Engineer: The target is an acetyltransferase from Lactobacillaceae: MTQVEVEQLLACVSQAMPIWRTYRAHPEHAKFYRDTAGEPVGLLVFTTNAFHPHALGMAVYAPAADLFPQILADAQKEVHRQHKDRLVTWEYRPFSAFTDWLLAQQGFAVWRETVMPTVQLADITVSVAPSADLLTLADIQADPEIRTQLLAMSLADYRRVHAINPMADTTPQQWAQTVFPDVLPSAPLALVRQNRVAAYTFPFEDDPGILTFGWLGAVRAADLWPLQAAQICWARQQGMTGLSGEFDSTDPLALATYRHWPFTPAPDYTMVGKNITLDGLTFTQ

The starting binder is: DFDDDFDERFLRAVLRDFLEEFVRDGGRLDPDELRDEDFFFRLSRFLRRDYRGLFESRFELRALFRRFRRELRDDEEGRRFALREYDRFRRALR

Here is the predicted structure of the unmutated complex.
Amino acid sequence: MTQVEVEQLLACVSQAMPIWRTYRAHPEHAKFYRDTAGEPVGLLVFTTNAFHPHALGMAVYAPAADLFPQILADAQKEVHRQHKDRLVTWEYRPFSAFTDWLLAQQGFAVWRETVMPTVQLADITVSVAPSADLLTLADIQADPEIRTQLLAMSLADYRRVHAINPMADTTPQQWAQTVFPDVLPSAPLALVRQNRVAAYTFPFEDDPGILTFGWLGAVRAADLWPLQAAQICWARQQGMTGLSGEFDSTDPLALATYRHWPFTPAPDYTMVGKNITLDGLTFTQ
Amino acid sequence: DFDDDFDERFLRAVLRDFLEEFVRDGGRLDPDELRDEDFFFRLSRFLRRDYRGLFESRFELRALFRRFRRELRDDEEGRRFALREYDRFRRALR
Repeated sequence: MTQVEVEQLLACVSQAMPIWRTYRAHPEHAKFYRDTAGEPVGLLVFTTNAFHPHALGMAVYAPAADLFPQILADAQKEVHRQHKDRLVTWEYRPFSAFTDWLLAQQGFAVWRETVMPTVQLADITVSVAPSADLLTLADIQADPEIRTQLLAMSLADYRRVHAINPMADTTPQQWAQTVFPDVLPSAPLALVRQNRVAAYTFPFEDDPGILTFGWLGAVRAADLWPLQAAQICWARQQGMTGLSGEFDSTDPLALATYRHWPFTPAPDYTMVGKNITLDGLTFTQ
Repeated sequence: DFDDDFDERFLRAVLRDFLEEFVRDGGRLDPDELRDEDFFFRLSRFLRRDYRGLFESRFELRALFRRFRRELRDDEEGRRFALREYDRFRRALR
């Protein structure tokens, strides 16, 4: 299929851009569907993720319901060929007819709902609460005991909340190389009491002037609030104007953070997935 | 380590598509400005908008972004590709 044919095929689809981007990146992982006249009528593109290596991703354009069984059969064959055991797709709501069919009739489930909201710092009321218990990245890098605790805790938290699609085997050193780069270097990062990490929220500036709450966790949810309040106060002192985050339905502390601060509603970006059996066995955990 | 797991053809396709949009949106690029925060913030936003579904979380997108930053700042071949594609899209606007 030519690039022009793919562009024409996708021209009228509201979710066409993710499919187009996936195809452009990996045209060799695409499967095309044509009618008896040779006209393109569907597209299936596969993706992989080395950090979460057990699932095969797919991006699908399928306007005709009679294509659905063949597309799923082809995807299941590719899951087996690549030695994967999960099949996943991501869509904003409302879902395509194909994804609705997967959910209604093919044993797929909503595995994760993600919102990426923003709010103006001016709309947040917090009191200033300076504390020696708040550590920056530099403080943590200078304290091997706290650094080891933070990495162990935050990696264990990540494994726990991603159990439905597990991460790759990851060392604490690899984890540090993942979560520490680009952290705002003078922002509060962790709350430490009596030499124990009580809470963490990795602070980023993904957009100019917007503080982004990154990976987060706590022994108790209540310990997140003084840390995050200090981060917001710090961001104001830096002249920042916004706060954003990414909050997943599979993470109770992320949801608590979303509810705690006055974020505005944001579109629901959803992972739909299924465990795929190799020899008639189904893995549900 | 995750920075090194990305296929070169994937990186080139992503970068080409970003540069096309960047130029269409009035972006200007000087060879010395491949250190420009605005260029890289716009690249980061592009990845978050269009490639979020390839990854489980935003920090994987940060790893992909860091790979592009390294490719454009530290790799002569990567820089040459980016500047050539930028010039091609600039000429196409005329």

Where do they meet?

Analyst: The binder's three helices and its loops cover a broad site. On the target, this includes a helix bearing Arg21 and Arg24, a loop around Phe51, an acidic loop with Asp206 and Asp207, and strands carrying Arg112, Trp215 and Tyr269. All structures and binding changes here come from a computational model, and none is measured.

Engineer: The starting binder is our reference until a variant beats it. Verdict on changing its arginine 66 to methionine?

Analyst: Detrimental, by prediction. In the binder's third helix, Arg66 rests against the target's Pro181 and hydrogen-bonds to the backbone of Gln177. Methionine keeps the proline contact but cannot donate that bond, which probably explains the loss.

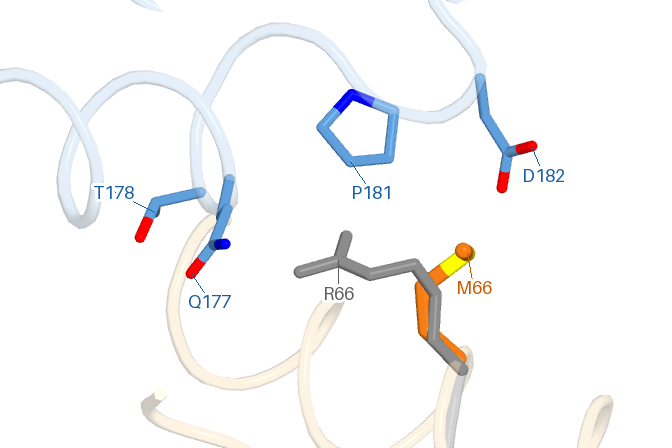
Arginine 66 to methionine near the target's Gln177 and Pro181, with the old side chain gray, the new one orange and target residues blue. Throughout, dashed lines are the polar contacts of just the one model drawn; the discussion ignores those that don't recur across predictions.

Engineer: Would arginine 52 to glutamine, with arginine 69 to leucine, help or hurt?

Analyst: Hurt, badly, in the model. Arg52, in the second helix, forms a salt bridge with the target's Glu246 and lies against Tyr269. Glutamine touches Tyr269 and Met116 but loses the bridge. In the third helix, Leu69 gives up a bridge to the target's Asp182. This variant cannot separate the two effects.

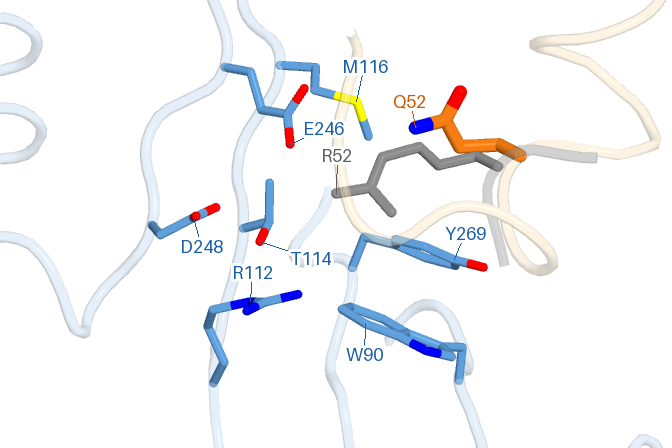
Arginine 52 to glutamine, with the target's Arg112, Met116, Glu246 and Tyr269.

Engineer: Is arginine 9 to glutamine, with arginine 48 to glutamate, a downgrade from the reference?

Analyst: Yes, a predicted downgrade. Position 9, in the first helix, only grazes the target either way. Arg48, in the second, bridges to the target's Asp207 and hydrogen-bonds to the Asp206 backbone. Glutamate loses both and puts negative charge near an acidic loop, making it the likelier culprit.

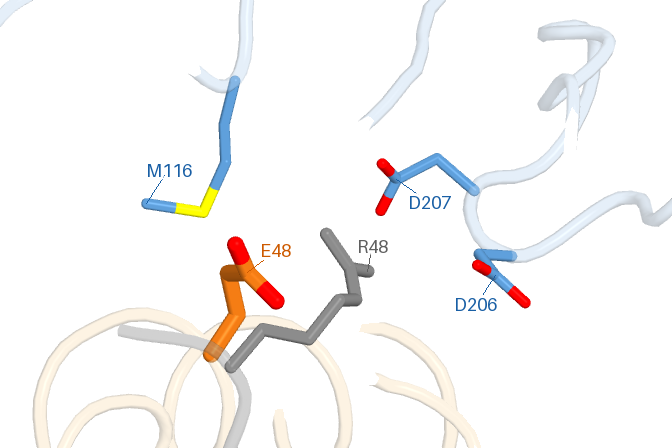
Arginine 48 to glutamate, with the target's Met116, Asp206 and Asp207.

Engineer: Explain what arginine 52 to asparagine does to binding.

Analyst: It sharply impairs predicted binding. The short, neutral side chain loses the target's Glu246 and hardly reaches Tyr269. Arginine's length and charge seem to matter, even with the target's positive Arg112 close by. That could also account for the glutamine result.

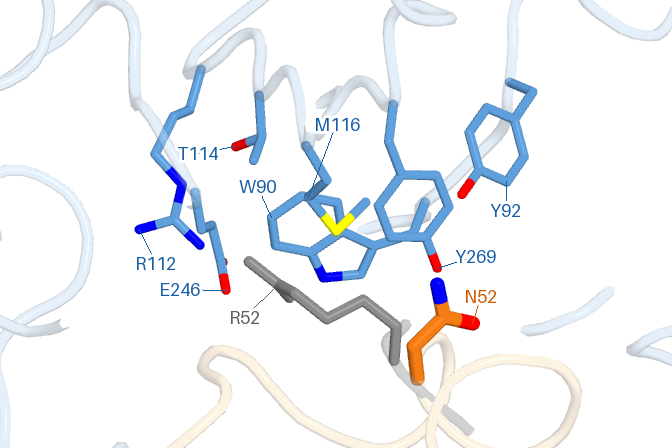
Arginine 52 to asparagine, with the target's Arg112, Glu246 and Tyr269.

Engineer: I need a binder at least as good as the reference. Does phenylalanine 2 to tryptophan, with phenylalanine 59 to isoleucine, clear that bar?

Analyst: Yes, it is predicted to surpass it, and becomes the reference. In the opening loop, Phe2 touches the target's Phe51; tryptophan adds Ala50, Ala168 and a hydrogen bond to Thr178. In the third helix, Ile59 keeps the target's Tyr158 and Thr178 and trades Trp175 for Trp215, perhaps fitting this aromatic patch better. The binder's Asp7 and Arg9 also gain hydrogen bonds to the target's His26. Neither replacement can take sole credit.

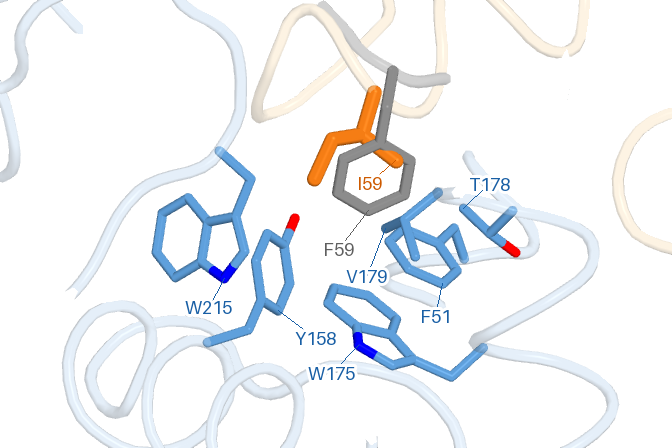
Phenylalanine 59 to isoleucine among the target's Tyr158, Trp175, Thr178 and Trp215.

Engineer: Is binding gained or reduced with phenylalanine 10 to leucine?

Analyst: Neither; the prediction is essentially unchanged. Leucine keeps this first-helix position against the target's Thr22 and adds Ala25, so the ring seems dispensable.

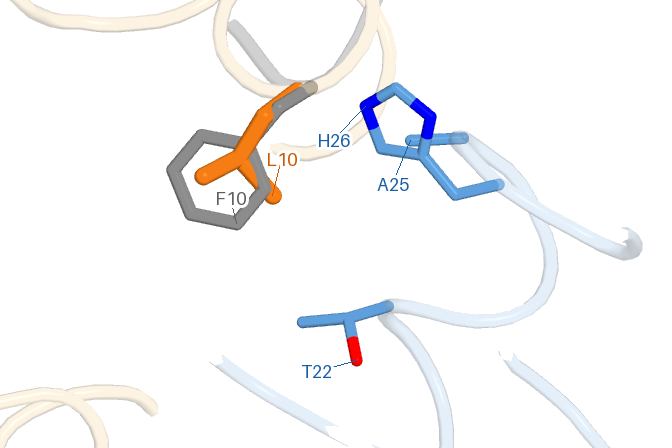
Phenylalanine 10 to leucine beside the target's Thr22, Ala25 and His26.

Engineer: Verdict on arginine 9 to glutamine alone?

Analyst: Neutral, as modelled. Arg9 now hydrogen-bonds to the target's His26 and Ala25 backbone and bridges to Glu28. Glutamine keeps the backbone bond but loses the other two. That supports blaming Glu48 earlier, although the reference has since changed.

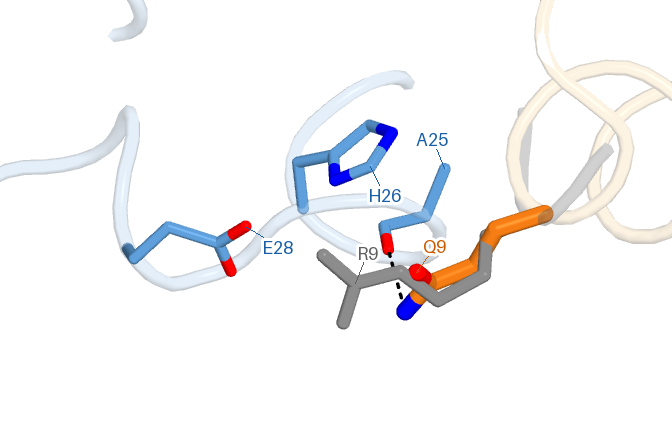
Arginine 9 to glutamine beside the target's Ala25, His26 and Glu28.

Engineer: Would serine 44 to arginine help or hurt?

Analyst: Neither, really, in the prediction. From the second helix, serine just brushes the target's Asp206. Arginine lies against it without forming a salt bridge, while the binder's Arg48 loses its hold on that residue. The changes may cancel.

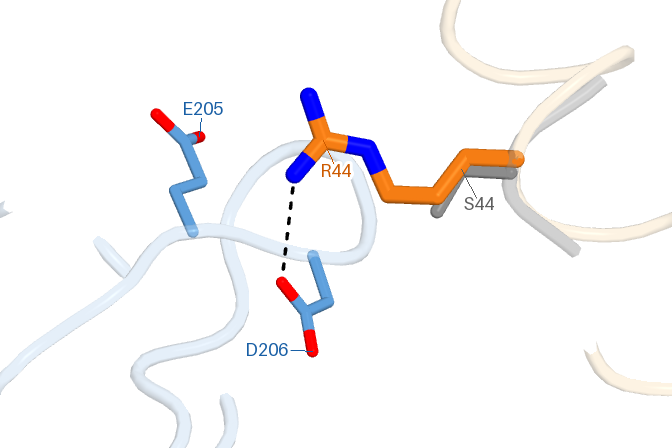
Serine 44 to arginine near the target's Glu205 and Asp206.

Engineer: Should leucine 54 to tyrosine, with glutamate 56 to tryptophan, count as a downgrade?

Analyst: Yes, the model makes it a downgrade. Leu54, late in the second helix, meets the target's Ile19 and Thr47; tyrosine exchanges Ile19 for Thr22 and Ala59. In the following loop, Glu56 bridges to the target's Arg112, hydrogen-bonds to Asn165 and touches His52 and Met271. Tryptophan reaches only Asn49. Losing that polar network is a plausible cause, though the tyrosine may contribute.

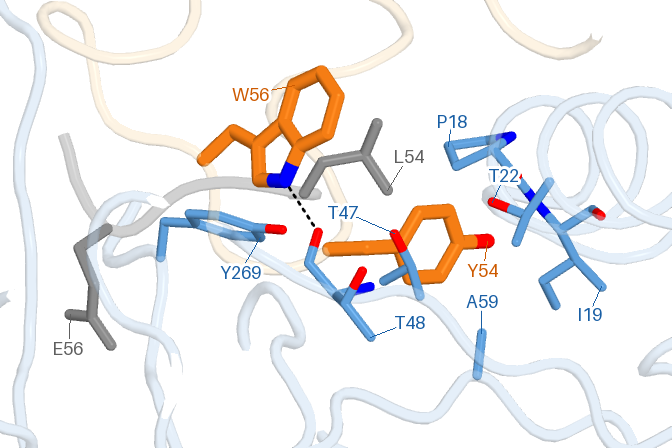
Leucine 54 to tyrosine and glutamate 56 to tryptophan, with the old binder laid onto the new pose and the target's Ile19, Thr22, Thr47 and Tyr269 drawn.

Engineer: What does arginine 9 to aspartate do?

Analyst: It leaves predicted binding about the same. Aspartate keeps none of arginine's contacts with the target's Ala25, His26 and Glu28. Since even charge reversal is tolerated, those contacts probably contribute little.

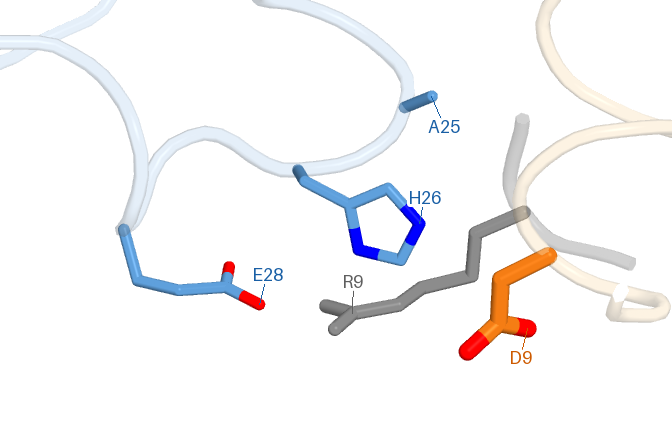
Arginine 9 to aspartate near the target's Ala25, His26 and Glu28.

Engineer: Does phenylalanine 41 to methionine, with tyrosine 51 to asparagine, at least match the reference?

Analyst: No, it is predicted to fall far short. Both sit in the second helix. Phe41 covers the target's loop from Glu205 to Pro208, whereas methionine touches only the proline. The binder's Tyr51 skims the target's helix around Arg21, and asparagine gains a hydrogen bond to that arginine. Losing the broad phenyl face looks costly, but the replacements are not tested separately.

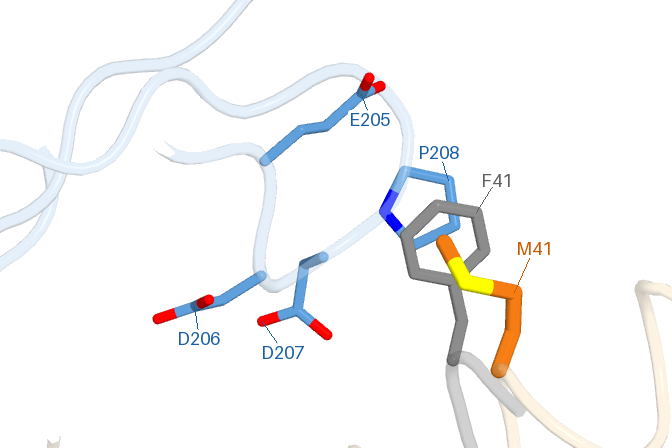
Phenylalanine 41 to methionine against the target's Glu205, Asp206, Asp207 and Pro208.

Engineer: Is binding gained or reduced with arginine 45 to alanine plus arginine 69 to histidine?

Analyst: Neither, by the model's account. Salt bridges disappear from the second helix to the target's Asp207 and from the third to Asp182. The binder's Ser44 and Arg48 make new polar contacts with the target's Asp206, which may compensate.

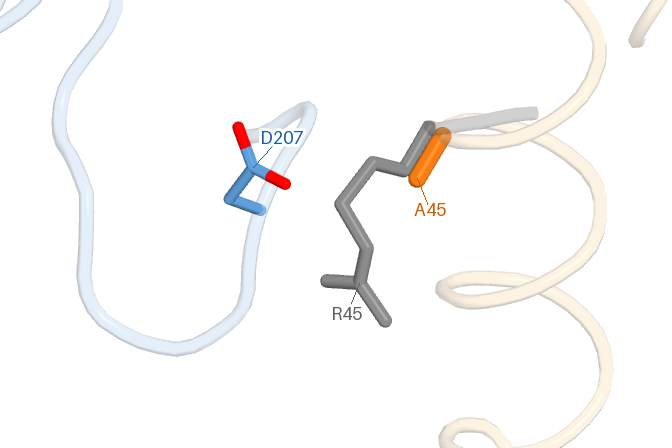
Arginine 45 to alanine beside the target's Asp207.

Engineer: Verdict on tryptophan 2 to serine?

Analyst: Computed to be neutral. Serine gives up the contacts around the target's Phe51 and only grazes Thr178. Tryptophan therefore looks unnecessary, which suggests that Ile59 supplies the earlier gain, although isoleucine is never introduced alone.

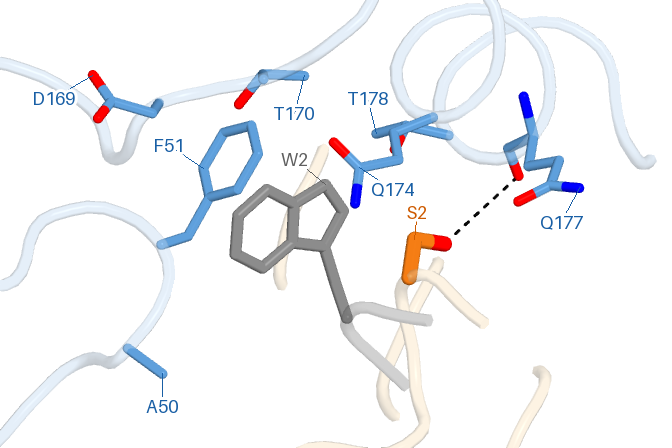
Tryptophan 2 to serine near the target's Ala50, Phe51 and Thr178.

Engineer: Would serine 44 to phenylalanine help or hurt?

Analyst: Help, according to the prediction, so this becomes the reference. The ring settles against the target's Asp206, a helical turn from the binder's Phe41. Arg48 on the binder loses some contact but keeps its backbone hydrogen bond, unlike in the Arg44 variant. A flat ring may cover this loop with less disturbance than another arginine.

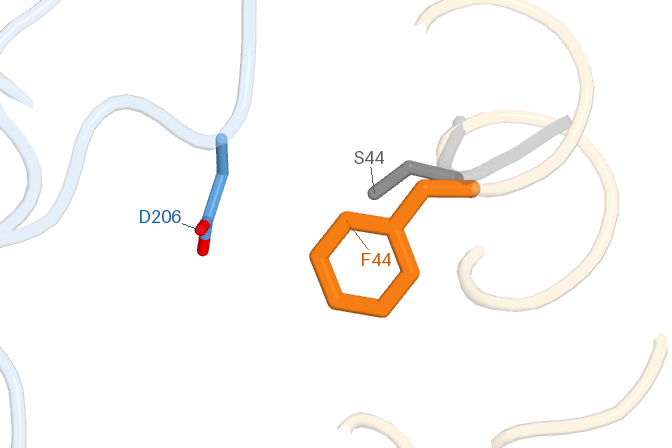
Serine 44 to phenylalanine beside the target's Asp206.

Engineer: Is glutamate 56 to leucine, with arginine 58 to lysine, a downgrade?

Analyst: Yes, a large predicted one, and the binder shifts position. Leucine makes no lasting contact, abandoning the target's Arg112 and Asn165. In the third helix, Arg58 bridges to the target's Asp206 and Glu246; lysine keeps only the Asp206 bridge. Either replacement could be responsible, though both variants lacking Glu56 lose ground.

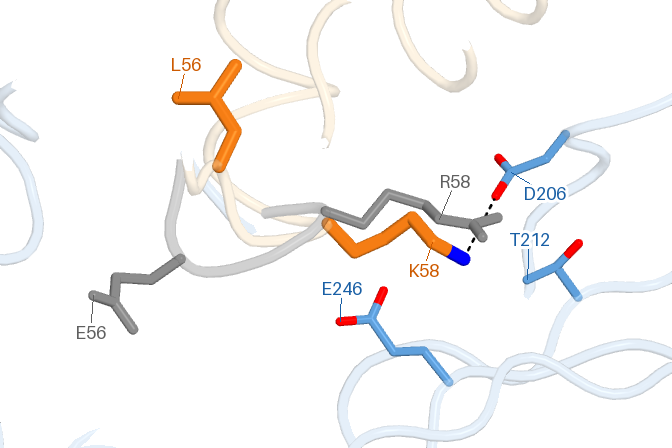
Glutamate 56 to leucine and arginine 58 to lysine, with the old binder laid onto the new pose and the target's Asp206, Thr212 and Glu246 drawn.

Engineer: Explain what aspartate 17 to alanine does.

Analyst: It leaves modelled binding about where it is. The first helix loses a salt bridge to the target's Arg24, but alanine touches the target's Arg21, and the binder's Glu21 forms a bridge to that same arginine, possibly offsetting the loss.

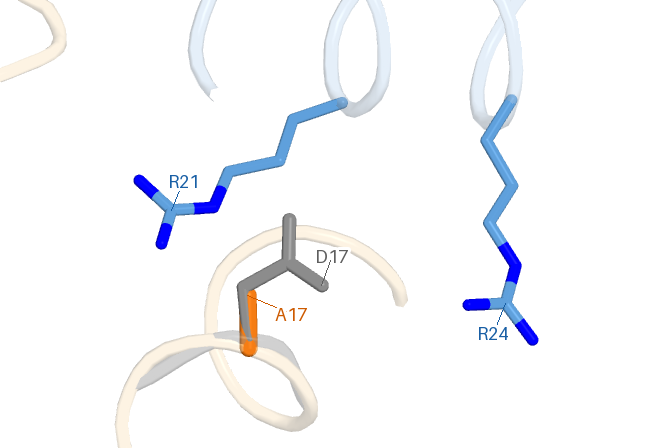
Aspartate 17 to alanine near the target's Arg21 and Arg24.

Engineer: Which design comes out best?

Analyst: The one carrying Trp2, Phe44 and Ile59. Its interface is confidently modelled, and it is predicted to bind far better than the starting binder.

Its sequence is: DWDDDFDERFLRAVLRDFLEEFVRDGGRLDPDELRDEDFFFRLFRFLRRDYRGLFESRIELRALFRRFRRELRDDEEGRRFALREYDRFRRALR

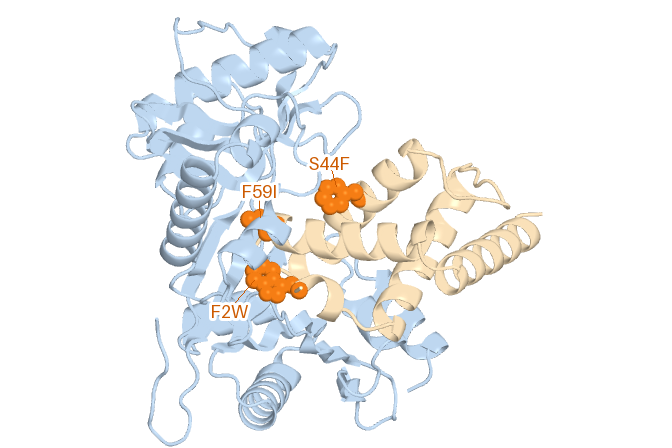
The whole final complex, with the target pale blue, the binder pale orange and side chains that differ from the start as orange spheres.

Engineer: What does this target want from a binder?

Analyst: The predictions favor a long, positive side chain at binder position 52 for the target's Glu246, a hydrogen-bond donor like arginine at 66, and phenylalanine at 44 against Asp206. Paired replacements give less certain support to the binder's Phe41 and Arg48 along the acidic loop, Glu56 facing the target's Arg112, Arg58 beside its Glu246, and Ile59 in the aromatic patch.

Binder positions 2, 9, 10, 17, 45 and 69 tolerate the replacements tried without clear predicted gain, provided Arg52 stays. The predictions argue against neutral side chains at 52 and methionine at 66, and probably against negative charge at 48 or hydrophobic residues at 56.